# Reading an antibody interface on FlgK

The surface that this antibody Fv covered on FlgK, a bacterial flagellar hook-associated protein, was mostly helical. The light chain lay over a largely nonpolar stretch, while the heavy chain met a mixture of charged, polar and hydrophobic side chains. All structures here were modeled, and every verdict on binding is a prediction from those models, not a measurement.

Target sequence: MISSVNSTVSALQAYKTQMAVTSNNVANVNTEGFKKSKASLKEGNNGEVQVDVNRVNTPGHRYQELEDDKLVTKETSNVDLAEEFPQMMTTQHAYEANMKVLQAHDQILGTTLDILG

Starting antibody: VH: DVQLVESGGGLVQPGGSRKLSCAASGFTFDNHPMHWVRQAPEMGLEWVAYISLLGLWKYYGDTVKGRFTISRDNPKNTLFLQMTSLRSEDTAMYYCARQYELVPGVSGGFDYWGQGTSVTVSS VL: NIMLTQSPSSLAVSAGERVTMSCKSTQSLYYSNFGRNFLAWYQQKPGQSPKLLIYWASTRASGVPDRFTGSGSGTDFTLTINSVQPEDLAVYYCHQEYYGFTFGGGTKLEIK

Residues are numbered sequentially along each chain, not by an antibody scheme. Each variant was built on and compared with the incumbent, the best design up to that point.

## Heavy-chain loops around target E96 and K100

Heavy-chain W57->K was predicted to impair binding severely. In CDR-H2, the tryptophan had rested against target M19, Q92, Y95 and E96. The lysine variant could not be placed reliably, so its contacts were unknown, but a flexible, charged side chain was probably a poor substitute for a broad ring. The starting design remained the incumbent.

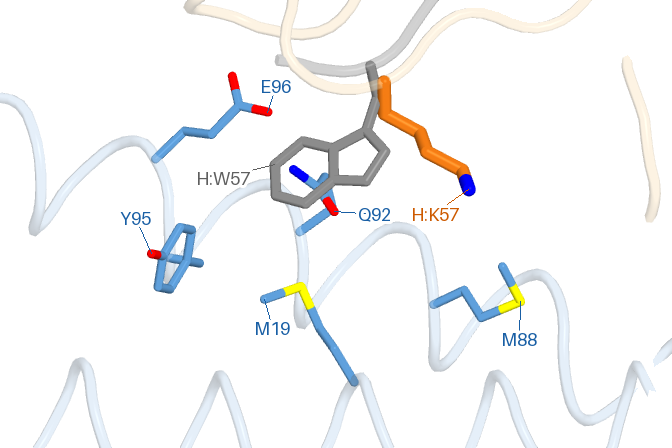
Heavy-chain W57->K, with the old side chain in gray, the new one in orange, and target M19, M88, Q92, Y95 and E96 in blue. Dashes in these pictures mark polar contacts in a single prediction; some don't hold up in repeat predictions, and the text doesn't count them.

Heavy-chain W57->F left predicted binding about the same. Phenylalanine touched the same target residues as tryptophan, and light-chain F34 picked up target T90. Set beside the lysine result, this suggested that an aromatic face mattered more than its exact size. W57 was retained.

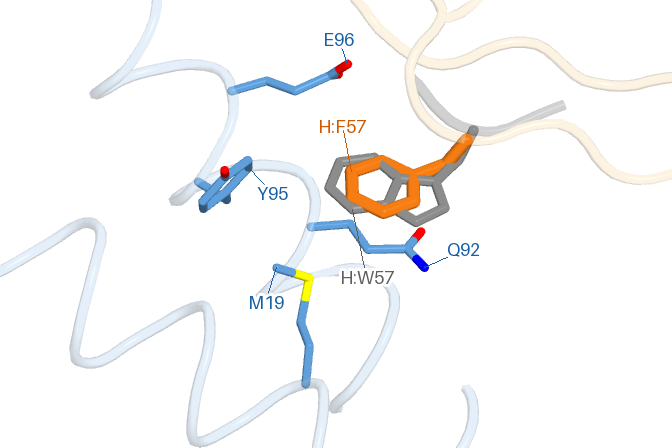
Heavy-chain W57->F beside target M19, Q92, Y95 and E96.

The calculation was indifferent to heavy-chain D30->S, which was not adopted. This CDR-H1 position kept its backbone hydrogen bond to target K100, while a side-chain hydrogen bond replaced the salt bridge. A neutral polar partner apparently served the lysine as well as a charged one.

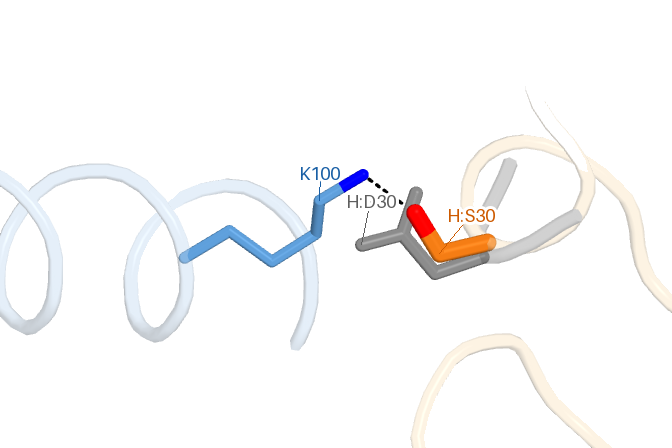
Heavy-chain D30->S beside target K100.

## CDR-L3 and the middle of the site

Light-chain Y98->T was predicted to improve binding, and the variant became the incumbent. The CDR-L3 tyrosine had lain against target A82 and P86 and hydrogen-bonded to the A82 backbone, whereas threonine kept only the packing with A82. Nearby, however, light-chain S32 gained backbone and side-chain hydrogen bonds to target E83, and light-chain F38 reached target P86. The smaller residue may have let CDR-L1 settle closer to the helix.

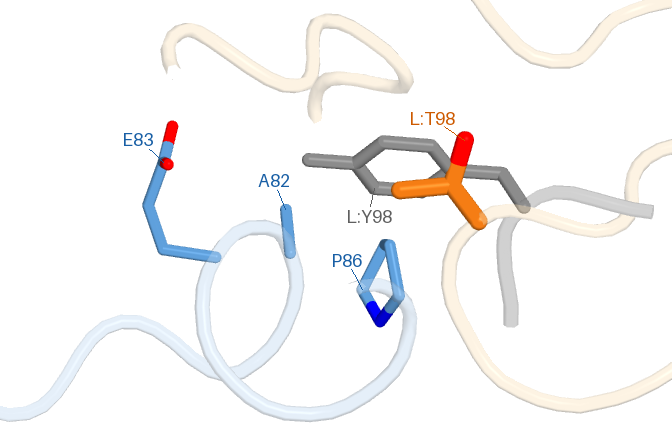
Light-chain Y98->T beside target A82, E83 and P86.

Heavy-chain P104->T was expected neither to help nor to hurt. The CDR-H3 proline had leaned on target H93, and threonine found no lasting contact, so that packing seemed dispensable. The incumbent stood.

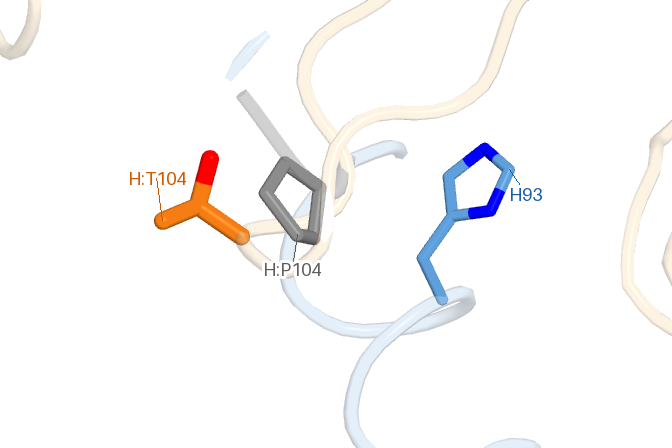
Heavy-chain P104->T beside target H93.

Heavy-chain Y50->Q was disfavored by the calculation and discarded. The CDR-H2 tyrosine had packed against target M89, while glutamine only grazed M89 and H93. Some packing appeared elsewhere, but light-chain S32 lost its backbone hydrogen bond to target E83. Methionine often sits well against aromatic rings, and a polar amide probably could not supply that surface.

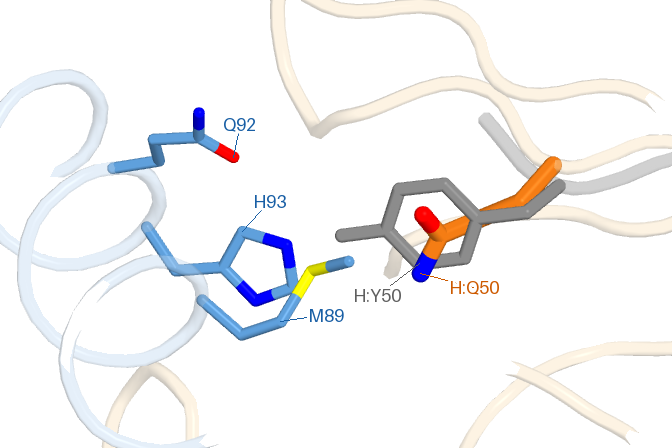
Heavy-chain Y50->Q beside target M89, Q92 and H93.

The light-chain variant T98->Y/G100->L was expected to bind about as well as the incumbent. The restored tyrosine touched target A82 and P86, and leucine settled against target F85, which glycine had scarcely reached. Other contacts shifted, with hydrogen bonds lost from heavy-chain G105 to target T90 and from light-chain Y31 to target Q87. A useful leucine might have offset a costly tyrosine, but the leucine was not tested alone. Neither mutation was kept.

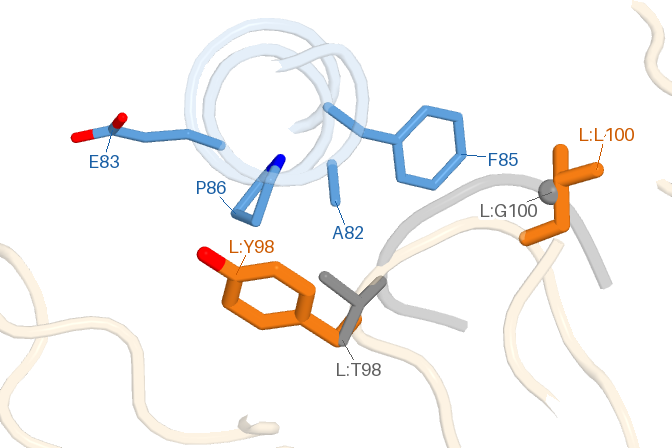
Light-chain T98->Y/G100->L beside target A82, E83, F85 and P86.

## CDR-L1 and CDR-H1 on the flanks

Light-chain Y31->V/F38->Y was favored by the calculation, and both mutations entered the incumbent. Valine preserved the packing against target E83 and P86 but gave up the tyrosine's contact with Q87, including a hydrogen bond. Position 38 touched P86 with either ring, while light-chain F34 gained packing against P86 and Q87. The loop may have fitted more snugly around the proline, although neither mutation could be credited separately.

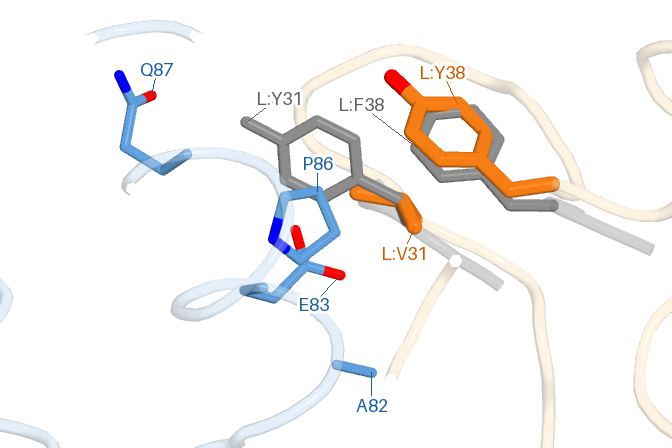
Light-chain Y31->V/F38->Y beside target A82, E83, P86 and Q87.

Heavy-chain N31->D made no appreciable difference to predicted binding and was set aside. A hydrogen bond to target K100 became a salt bridge. As at neighboring position 30, charge seemed to add little, perhaps because the attraction was offset by the cost of shedding water.

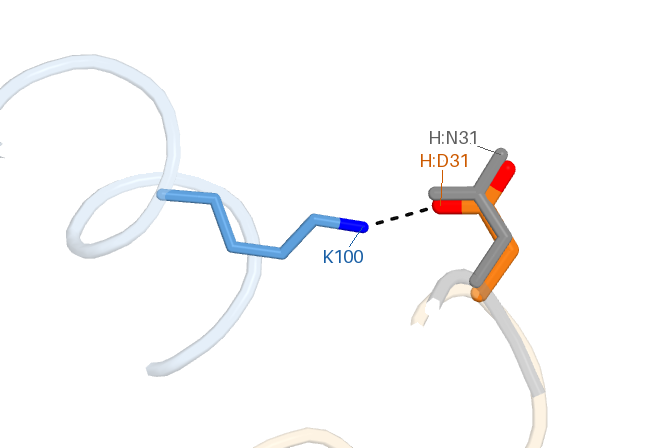
Heavy-chain N31->D beside target K100.

## Light-chain loops along target L81 to T90

With light-chain G100->W, the antibody was expected to be a stronger binder, and it became the incumbent. Glycine had made no persistent target contact, whereas tryptophan lay against target F85. Covering that phenylalanine with a large ring plausibly outweighed the loss of packing between heavy-chain Y59 and target M89.

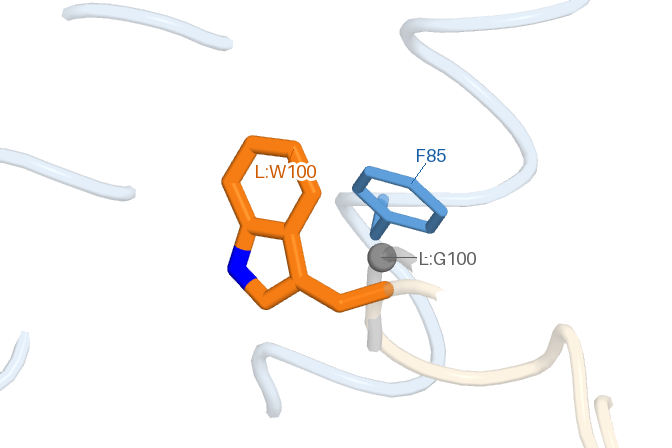
Light-chain G100->W beside target F85.

Light-chain F34->Y was predicted to be roughly neutral, so F34 stayed. Tyrosine kept the packing against target P86 and T90 and added a hydrogen bond to T90, but no longer touched Q87. Light-chain V31 and N33 also lost contacts with target E83, while heavy-chain P104 gained one with target H93. Gains and losses appeared to cancel.

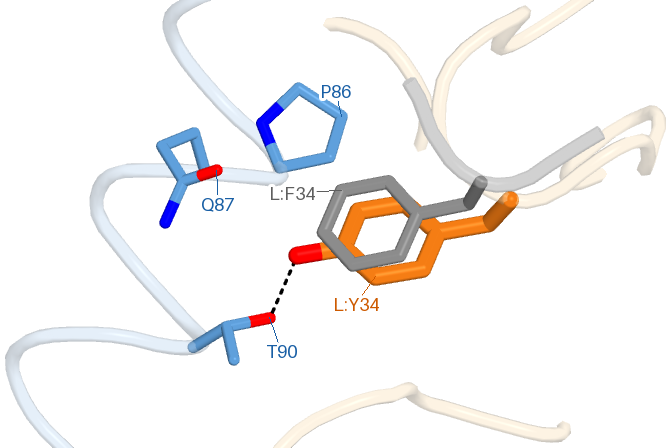
Light-chain F34->Y beside target P86, Q87 and T90.

Predicted binding also held steady with light-chain Y99->L, which was not carried forward. Leucine covered target L81 and F85 as tyrosine had, suggesting that this hydrophobic pair needed nonpolar bulk but not necessarily a ring.

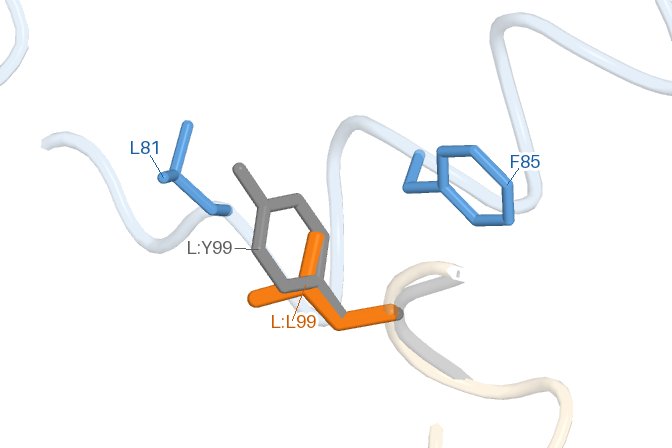
Light-chain Y99->L beside target L81 and F85.

Light-chain T98->Q was expected to hurt, and threonine was retained. Glutamine still touched target A82 and added a hydrogen bond to its backbone. Yet light-chain V31 lost target E83 and light-chain F34 lost target T90, although heavy-chain P104 gained target H93. Both tyrosine and glutamine could reach the A82 backbone, and both fared worse than threonine, possibly because longer side chains here disturbed the seating of CDR-L1.

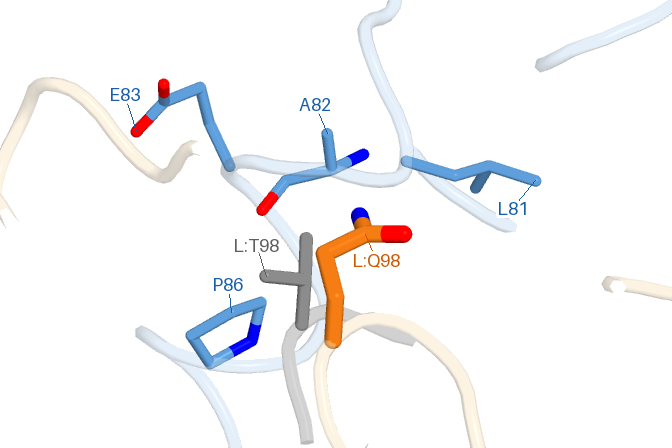
Light-chain T98->Q beside target L81, A82, E83 and P86.

## CDR-H3 and CDR-H1

Heavy-chain Q99->T was neither favored nor disfavored by the calculation. Neither residue engaged the target consistently from this CDR-H3 position, and the incumbent was unchanged.

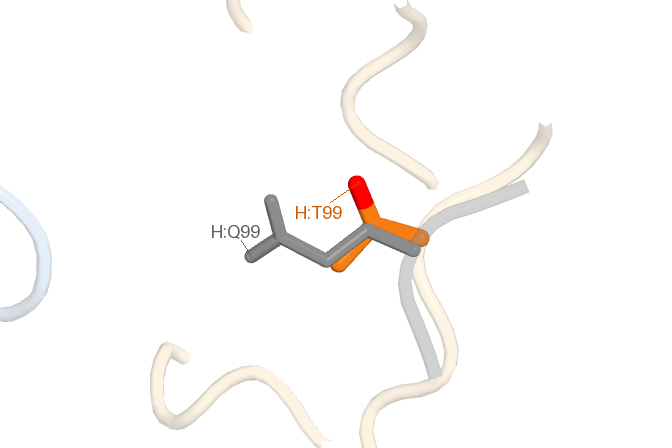
Heavy-chain Q99->T, with no target residue near enough to be drawn.

Heavy-chain N31->D, now made in the incumbent carrying light-chain W100, again left predicted binding essentially unchanged. The hydrogen bond to target K100 once more gave way to a salt bridge, and asparagine was kept.

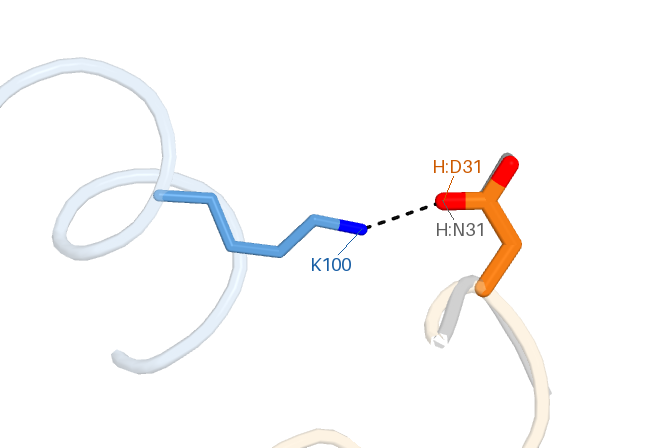
Heavy-chain N31->D next to target K100.

## The interface as a whole

The best design carried light-chain Y31->V/F38->Y/Y98->T/G100->W with the original heavy chain. It was expected to be a much stronger binder than the starting antibody, and its interface was modeled with confidence.

Final antibody: VH: DVQLVESGGGLVQPGGSRKLSCAASGFTFDNHPMHWVRQAPEMGLEWVAYISLLGLWKYYGDTVKGRFTISRDNPKNTLFLQMTSLRSEDTAMYYCARQYELVPGVSGGFDYWGQGTSVTVSS VL: NIMLTQSPSSLAVSAGERVTMSCKSTQSLYVSNFGRNYLAWYQQKPGQSPKLLIYWASTRASGVPDRFTGSGSGTDFTLTINSVQPEDLAVYYCHQETYWFTFGGGTKLEIK

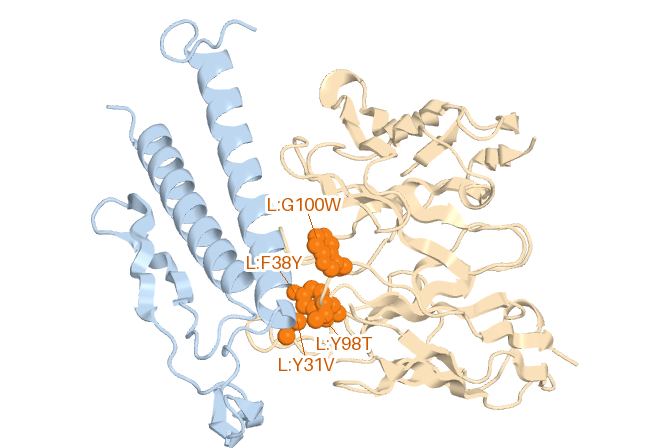
The whole final complex, with the target in pale blue, the antibody in pale orange, and side chains that differ from the start as orange spheres.

On the heavy chain, the predictions favored keeping an aromatic residue at position 57, against target M19 and Y95, and tyrosine at 50, against target M89. Heavy-chain residues 52 to 56 surrounded target E96 with hydrogen bonds, mostly from the backbone, though no variant tested them. Target K100 accepted either a neutral polar or an acidic partner at heavy-chain 30 or 31.

On the light chain, the predictions favored compact threonine at 98, tyrosine or leucine at 99, and tryptophan at 100, together covering target L81, A82 and F85. They also favored V31 and Y38 as a pair, in a loop that packed around target P86 and hydrogen-bonded to target E83. They argued against lysine at heavy-chain 57, glutamine at heavy-chain 50, and longer side chains at light-chain 98. An extra hydrogen bond or salt bridge was not in itself enough to improve predicted binding.